# Redesigning a nanobody against an Armatimonadota diphosphokinase

The target is 2-amino-4-hydroxy-6-hydroxymethyldihydropteridine diphosphokinase from Armatimonadota.

Target sequence: MATAYLGLGSNLGDRQSHIIAAIRRLTAPTLTIADVSSIYETEPVGRTPEPVPMYLNCVIRVRTEMSPQELLSHAQSVERAGGRLPTFRWGPRTIDVDVLLYDDLMISTDTLTIPHPRLKERAFVLVPLAELDADLVLPDGSSVSALLEAPHVRSQAIRRLGPVDLALDSVLAGGE

Starting nanobody, numbered sequentially along the chain: EVQLVESGGGLVQAGGSLRLSCVASGIYDVDQLKAWYRQPPGNERDWVATISQNRHQSADSVKGRFTVSRDNAKNTLYLQMNSLEPEDTATYYCWDHTYPIWGQGTLVTVSS

Predicted starting complex, target first:
């Protein structure tokens, strides 16, 4: 049984419902949702001049029997199940699911890097990670709380919207 | 199969206190997220509080008055409700994220 952290993000359609649906799809006999951070609102990276909705992001802590590679495959299957907006086959996906951390492991393969390569640079990862565990230390000894004090992280726009309503009635009604 | 049973509801005067219990039977995952919800008469179900092993959060409307807690040895979730107001009148439900599971509810009536 391992402890892992996953990042969830959505910037299209009903963003909160996509996050909730992804959390439900991630749940399995071999994977328990142990905690869910607040939802945070952030600007998309590499913004275009077209109006693009801001991202909603959260981080979850899971308890799992899955290996790191199995967890990546599981996360990818949940992204595929979330689909894309119906306007085009080229449409952006409704949910991103990233493997951020897996116990204290350091993994670097062609398909999987843990800790996630951009984890230390992004407020939308570090802020919710610190919410879940303020004393979290990365495998290289870096403290998440200390990383949050870095000027390049502190300058990123991020707003806490509040806790996730995992039993949101509109999602439950739609799921039946 | 897991079943959740709430108890402790009843009639109480405004300003009073109640403690609700939610006892789980069957396979109980202490690591899984758990919550309290309430449904006021004629209204939609509202989130009250969520608890994990390490943390808890509550809705602004009950913050400072309601406390969620757990006893893993007894497979029991608690909601301590203090300084009750007539607006707290509702059926209170416990909830477990697994598939998800709802209790049957316990009615709390707060008289003025």
């Amino acid at each position: 049984m391992a402890t892992a952290y996953l990042g969830l993000g959505s910037n299209l359609g009903d963003r909160q419902s996509h996050i909730i649906a992804a959390i439900r799809r991630l749940t399995a006999p071999t994977l328990t949702i142990a905690d869910v951070s607040s939802i945070y609102e952030t600007e998309p990276v590499g913004r275009t001049p077209e109006p693009v909705p801001m991202y909603l992001n959260c981080v979850i802590r899971v308890r799992t029997e899955m290996s790191p590679q199995e967890l990546l495959s599981h996360a990818q299957s949940v992204e595929r199940a979330g689909g894309r907006l119906p306007t085009f086959r080229w449409g952006p996906r409704t949910i991103d699911v990233d493997v951020l951390l897996y116990d204290d492991l350091m993994i670097s393969t062609d398909t999987l890097t843990i800790p996630h390569p951009r984890l230390k640079e992004r407020a939308f990862v570090l802020v919710p990670l610190a919410e879940l565990d303020a004393d979290l230390v990365l495998p290289d000894g870096s403290s998440v709380s200390a990383l949050l004090e870095a000027p390049h992280v502190r300058s990123q726009a991020i707003r806490r919207l509040g806790p996730v309503d995992l039993a949101l009635d509109s999602v439950l009604a739609g799921g039946e | 199969e897991v079943q959740l049973v709430e108890s402790g509801g009843g009639l109480v005067q405004a300003g009073g206190s109640l403690r609700l219990s939610c006892v789980a039977s069957g396979i109980y995952d202490v690591d899984q997220l758990k919550a309290w919800y309430r449904q006021p008469p004629g209204n939609e179900r509202d989130w009250v509080a969520t608890i994990s092993q390490n943390r808890h959060q509550s809705a602004d409307s009950v913050k400072g008055r309601f406390t969620v807690s757990r006893d893993n040895a007894k497979n029991t979730l608690y909601l301590q409700m203090n300084s009750l107001e007539p607006e707290d009148t509702a059926t209170y439900y416990c909830w477990d994220h697994t598939y998800p599971i709802w209790g049957q509810g316990t009615l709390v009536t707060v008289s003025s």

All structures and outcomes here are computed predictions, and none has been confirmed by experiment.

## Arg55 to Lys

The binder's Arg55, in CDR2, forms salt bridges with target Asp35 and Glu131, hydrogen-bonds to the Val36 backbone and rests against Leu132. With Lys here, the variant ranks far worse than the starting design, which remains the current lead.

No reliable pose emerges. Lys keeps the positive charge, so the site probably depends on arginine's broad guanidinium group reaching several partners at once.

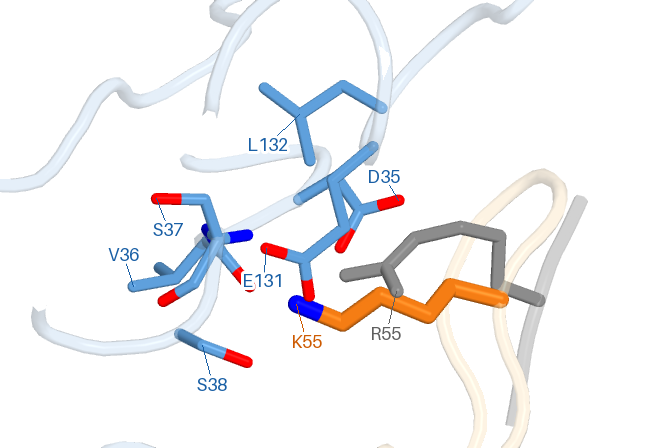
Arg55 to Lys, overlaid on the earlier pose, with the old side chain gray, the new one orange and target residues, including Asp35 and Glu131, blue. Dashes in these pictures mark polar contacts in a single prediction; the discussion ignores those that don't recur across predictions.

## Gln32 to Asp

In CDR1, the binder's Gln32 lies against target Thr32 and hydrogen-bonds to the backbone of target Ile33. Asp comes out far behind in the prediction.

The nanobody cannot be placed with confidence. Another negative charge close to its own Asp29 and Asp31 may be hard to accommodate.

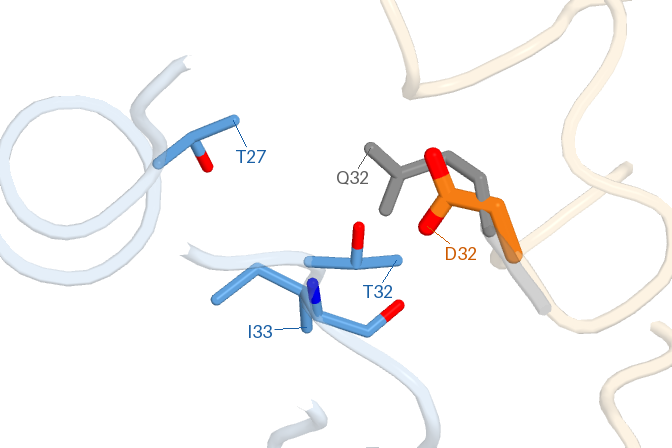
Gln32 to Asp, overlaid on the earlier pose beside target Thr32 and Ile33.

## Asp29 to Leu

Asp29, also in the binder's CDR1, makes a hydrogen bond to target Thr32. The Leu variant ranks far worse.

Its docking is uncertain, but a leucine side chain cannot form that bond, which suggests this spot needs a polar partner.

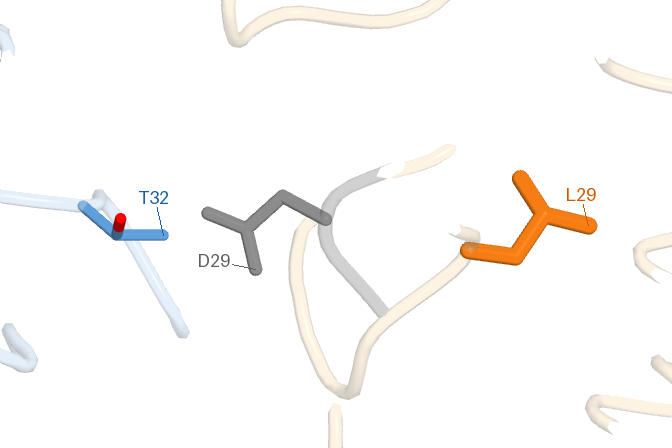
Asp29 to Leu, overlaid on the earlier pose next to target Thr32.

## Asp31 to Gln

The binder's Asp31 sits against target Arg63 and forms a salt bridge with it. Changing it to Gln puts the design far behind the current lead.

The prediction settles on no convincing complex. Gln is polar but neutral, so the charge pairing is probably what matters.

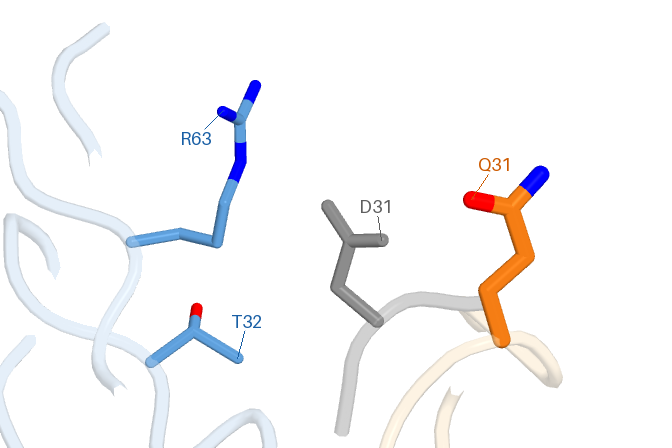
Asp31 to Gln, overlaid on the earlier pose near target Thr32 and Arg63.

## His97 to Asn

In CDR3, the binder's His97 presses against target Arg24, Thr27 and Ile33, with a hydrogen bond to Thr27. The Asn variant ranks better and becomes the current lead.

Asn97 only grazes target Thr27, Ile33 and Leu166, and binder Gln32 loses its bond to the Ile33 backbone. These contacts don't explain the gain, though a smaller polar residue may fit more easily.

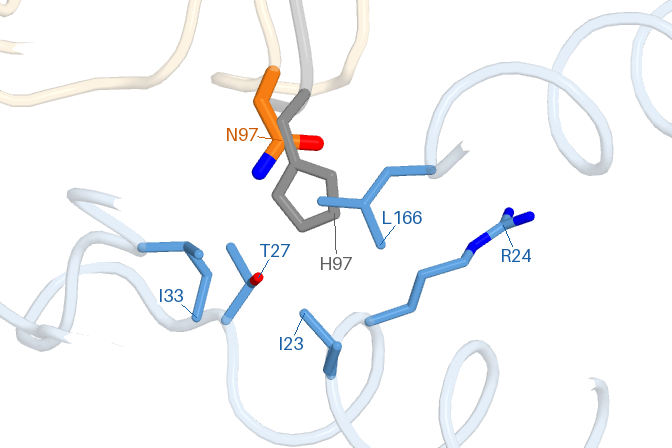
His97 to Asn among target Arg24, Thr27, Ile33 and Leu166.

## Gln32 to Tyr

The binder's Gln32 now simply leans on target Thr32. With Tyr in its place, the design ranks worse.

Tyr keeps that contact, and binder Asn54 gains a hydrogen bond to the target's Leu132 backbone, but binder Asp29 loses its bond to Thr32. The bulky ring may nudge CDR1 out of position.

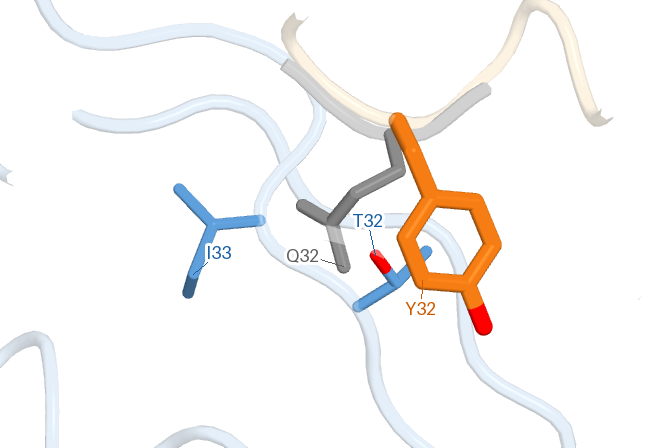
Gln32 to Tyr beside target Thr32 and Ile33.

## Leu33 to Pro and Arg55 to Leu

The binder's Leu33 shares a backbone hydrogen bond with target Ile33 and contacts Ala34, Asp35 and Val36, while binder Arg55 bridges target Asp35 and Glu131. Changed together to Pro and Leu, they leave the variant far behind in the prediction.

There is no dependable pose. Pro lacks a backbone NH and Leu lacks a charge, so either change could be responsible.

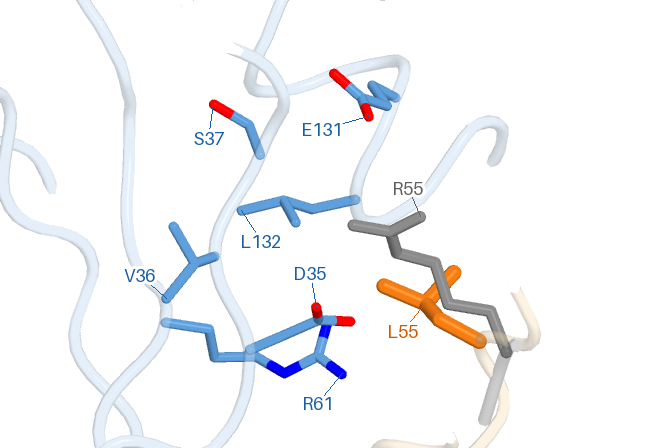
Arg55 to Leu from the double change, overlaid on the earlier pose near target Asp35 and Glu131.

## Leu33 to Ser

Here only the binder's Leu33, lying along target Ala34, Asp35 and Val36, is replaced. Ser ranks far worse.

The complex is too uncertain to show new contacts. Ser can still make a backbone hydrogen bond, which points to lost hydrophobic packing as the likely cause.

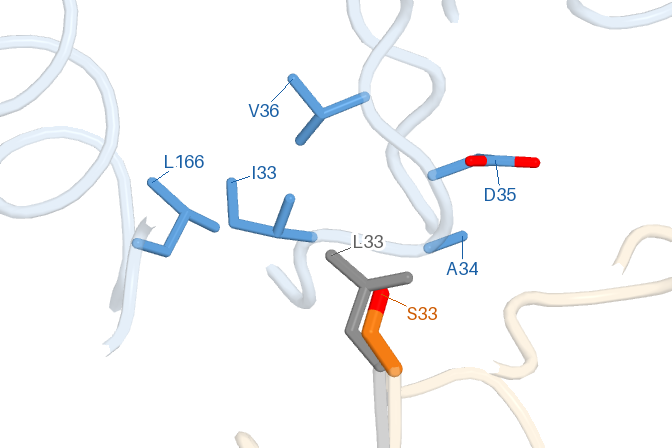
Leu33 to Ser, overlaid on the earlier pose by target Ile33 through Val36 and Leu166.

## Leu33 to Phe

This change puts an aromatic ring where the binder's Leu33 meets target Ala34, Asp35 and Val36. It comes out behind the current lead.

Phe keeps the backbone bond to target Ile33 and touches Val36 and Leu166, while binder Gln32, Gln53 and Asn97 all gain contacts. Those additions don't account for the drop, but the ring may be too large to sit comfortably.

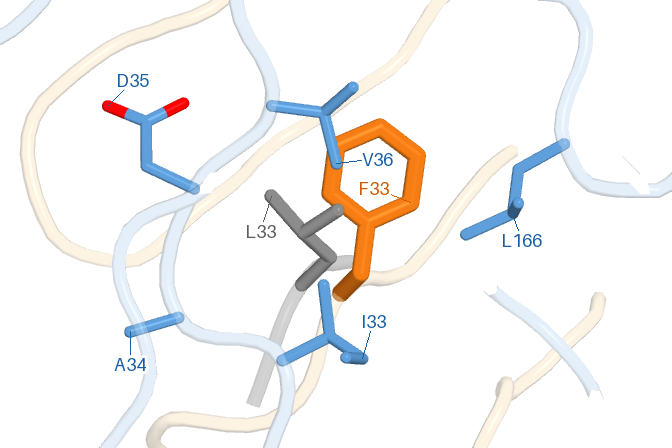
Leu33 to Phe with target Ile33, Val36 and Leu166.

## Gln32 to Phe and Pro100 to Leu

The binder's Gln32 rests on target Thr32, whereas its Pro100, in CDR3, has no lasting target contact. The variant carrying Phe and Leu ranks far worse.

Phe32 still meets Thr32, and Leu100 finds no steady partner. Binder Asp29 loses its hydrogen bond to Thr32, and binder Leu33 its backbone bond to target Ile33. The ring may disturb CDR1, as suspected for Tyr, though removing the proline could also contribute.

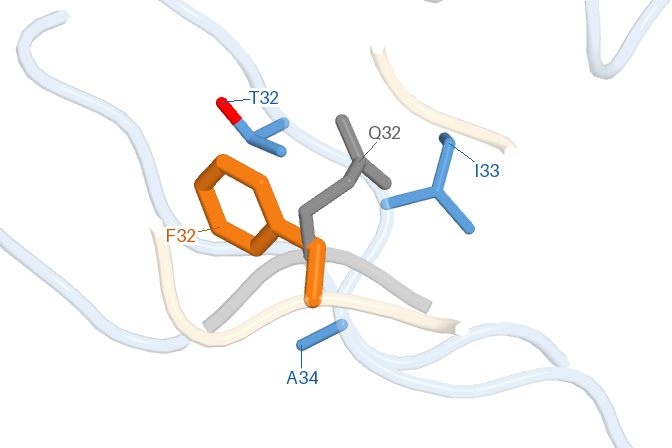
Gln32 to Phe near target Thr32, Ile33 and Ala34.

## Ser52 to Gly

In CDR2, the binder's Ser52 touches target Asp35 and hydrogen-bonds to it. Gly ranks about the same, and the current lead keeps Ser.

Gly barely reaches target Ala34 and Asp35, but binder Gln32 and Gln53 gain hydrogen bonds to the target backbone at Ile33 and Ala34. These may offset the missing hydroxyl.

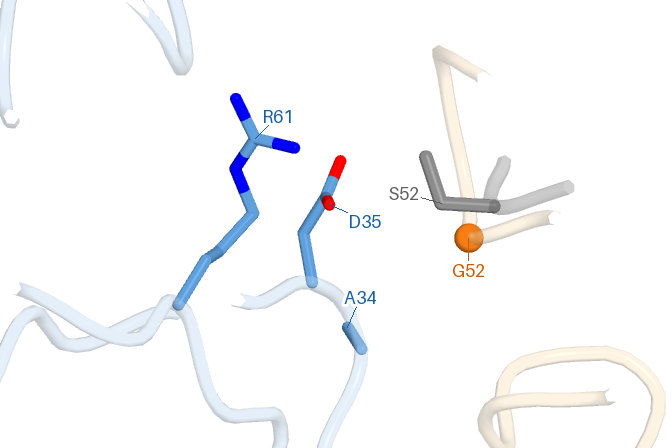
Ser52 to Gly beside target Ala34, Asp35 and Arg61.

## Leu33 to Val

The binder's Leu33 pairs its backbone with target Ile33 and lies against Ala34, Asp35 and Val36. Shortened to Val, it comes out ahead in the prediction, and the change joins Asn97 in the current lead.

Val keeps the backbone bond and nestles against target Ile33, Ala34 and Leu166. Binder Gln32 and Gln53 gain hydrogen bonds to the target backbone. A compact, beta-branched hydrophobic residue plausibly suits close pairing with this target strand.

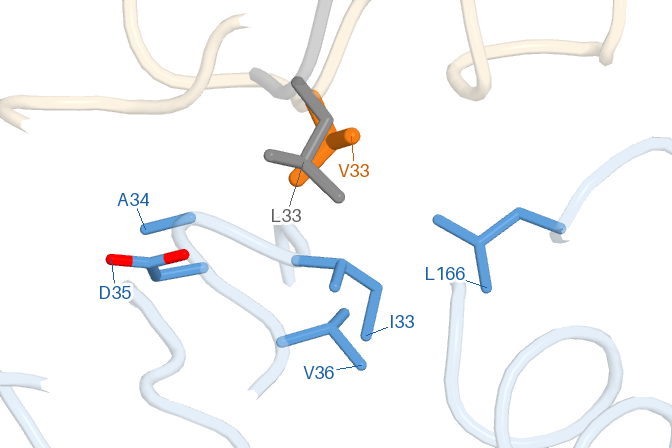
Leu33 to Val with target Ile33, Ala34 and Leu166.

## Ser52 to Asp

The binder's Ser52 still hydrogen-bonds to target Asp35 in the current lead. Asp at this position ranks far worse.

No trustworthy arrangement is found, and repulsion between two neighboring carboxylates is the likely reason.

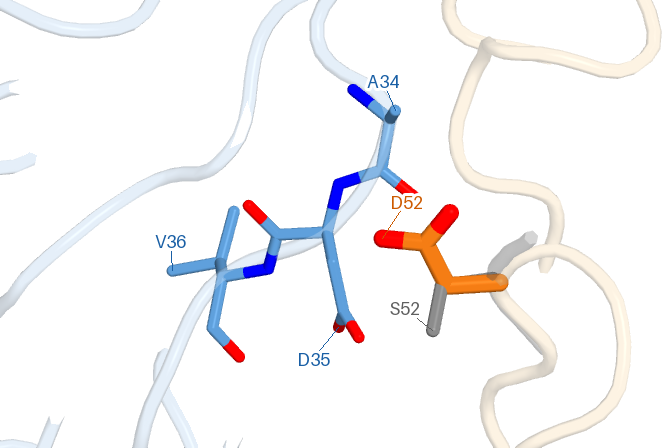
Ser52 to Asp, overlaid on the earlier pose by target Ala34, Asp35 and Val36.

## Ser52 to Tyr and Arg55 to Asn

Both binder residues engage target Asp35, and Arg55 also reaches Glu131, Leu132 and the Val36 backbone. With Tyr and Asn, the design comes out far behind.

Its pose is unresolved. Tyr may crowd the strand and Asn cannot form the salt bridges, but this variant cannot separate the two effects.

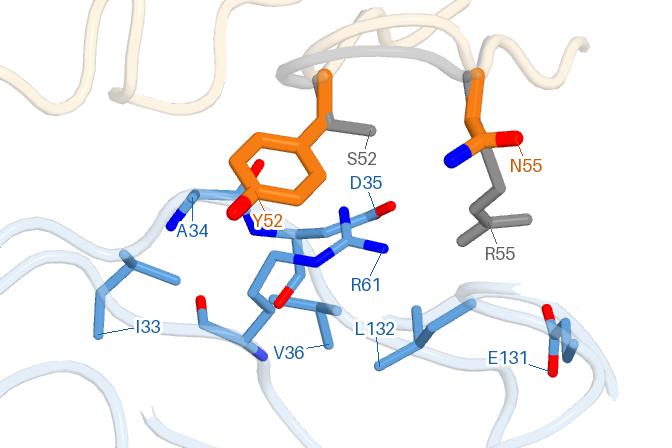
Ser52 to Tyr and Arg55 to Asn, overlaid on the earlier pose near target Asp35, Glu131 and Leu132.

## Gln32 to Ser

In the current lead, binder Gln32 contacts target Thr32 and bonds to the Ile33 backbone. Ser comes out roughly level in the prediction and is not carried forward.

It only brushes those residues. Binder Gln53 loses its hold on target Ala34, while binder Asn97 gains contact with Ile33. Glutamine's own contacts therefore look dispensable.

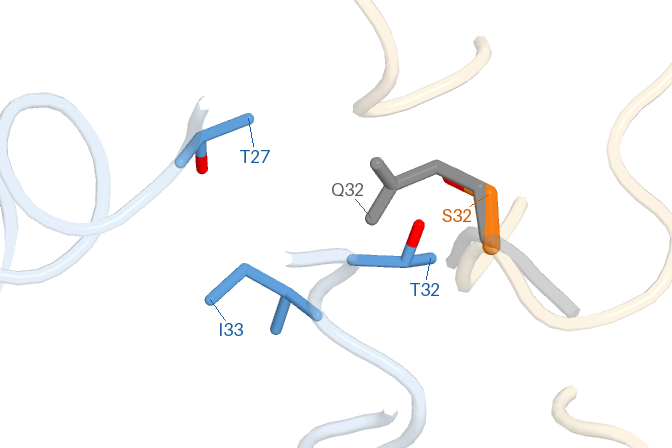
Gln32 to Ser near target Thr27, Thr32 and Ile33.

## Asn97 to Tyr

The binder's Asn97 now hydrogen-bonds to target Arg24 and Thr27. Putting Tyr there makes the design rank far worse.

The prediction offers no clear placement. Since Asn also ranks above His, space at this position is probably limited.

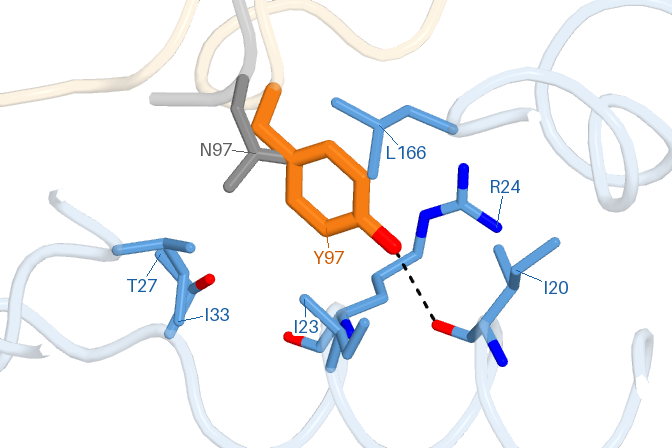
Asn97 to Tyr, overlaid on the earlier pose among target Arg24, Thr27 and Ile33.

## Thr98 to Ser and Tyr99 to Gly

In the binder's CDR3, Thr98 lightly touches target Arg24 and Thr27, and Tyr99 skims Arg24. The variant with Ser and Gly ranks better, and both changes enter the current lead.

Neither new residue holds a steady target contact. Binder Gln53 lets go of target Ala34, and binder Asn54 loses its bond to target Arg61, so the contacts leave the gain unexplained. A less bulky loop may settle more easily, but neither change can be credited alone.

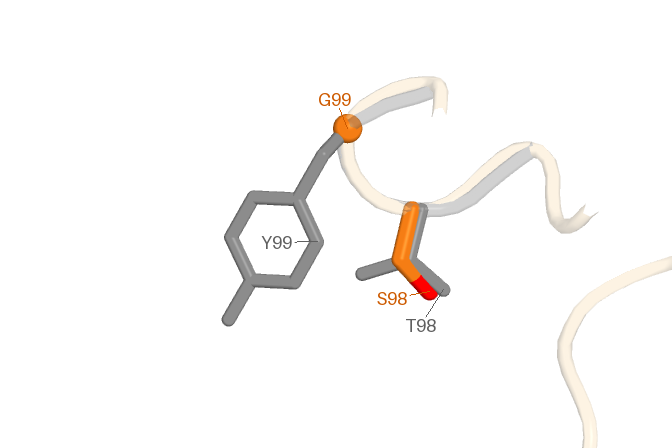
Thr98 to Ser and Tyr99 to Gly, with no target residue close enough to draw.

## Ser98 to Asp

The binder's Ser98 has no consistent partner on the target. Asp comes out far behind in the prediction, so Ser stays.

No credible pose results, and there is no lost contact at this position to blame. The added charge might alter the shape of CDR3.

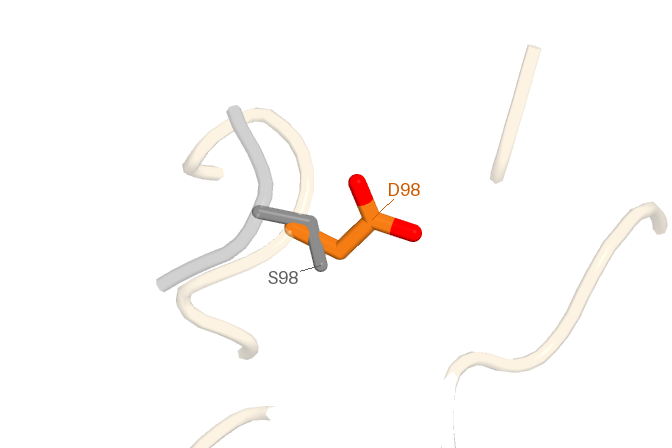
Ser98 to Asp, overlaid on the earlier pose, with no target residue near enough to show.

## The final design

The best design combines Leu33 to Val, His97 to Asn, Thr98 to Ser and Tyr99 to Gly. It ranks far better than the start, and its interface is predicted with confidence.

Final sequence: EVQLVESGGGLVQAGGSLRLSCVASGIYDVDQVKAWYRQPPGNERDWVATISQNRHQSADSVKGRFTVSRDNAKNTLYLQMNSLEPEDTATYYCWDNSGPIWGQGTLVTVSS

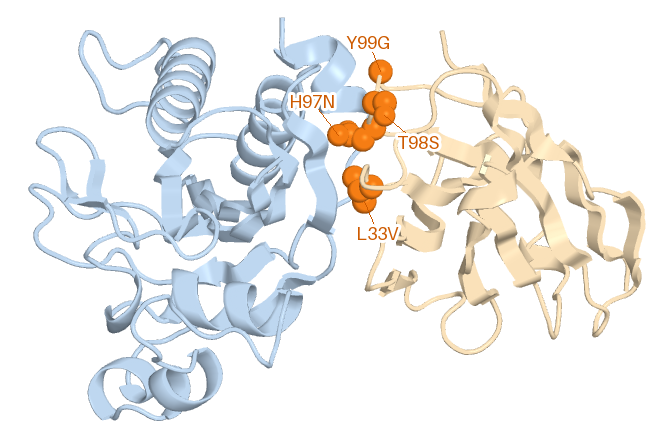
The final complex, with the target pale blue, the binder pale orange and the changed side chains as orange spheres.

## What this target wants from a binder

The predictions favor matched charges and polar partners: binder Arg55 against target Asp35 and Glu131, binder Asp31 against target Arg63, and binder Asp29 bonded to target Thr32. At binder position 33, they favor a compact hydrophobic residue whose backbone pairs with target Ile33. Val ranks above Leu, with Phe behind and Ser far behind.

In CDR3, they prefer a small polar Asn97 near target Thr27, followed by the Ser98 and Gly99 pair. Binder Tyr37, Trp47, Gln57, Trp95 and Trp102 cover the target loop from Pro163 to Ala167, although no variant tests this mostly aromatic patch.

Binder positions 32 and 52 allow some freedom, taking Gln or Ser and Ser or Gly respectively. The predictions argue against Asp at binder positions 32, 52 and 98, large aromatic rings at 32, 33 and 97, and replacing Arg55, even with Lys.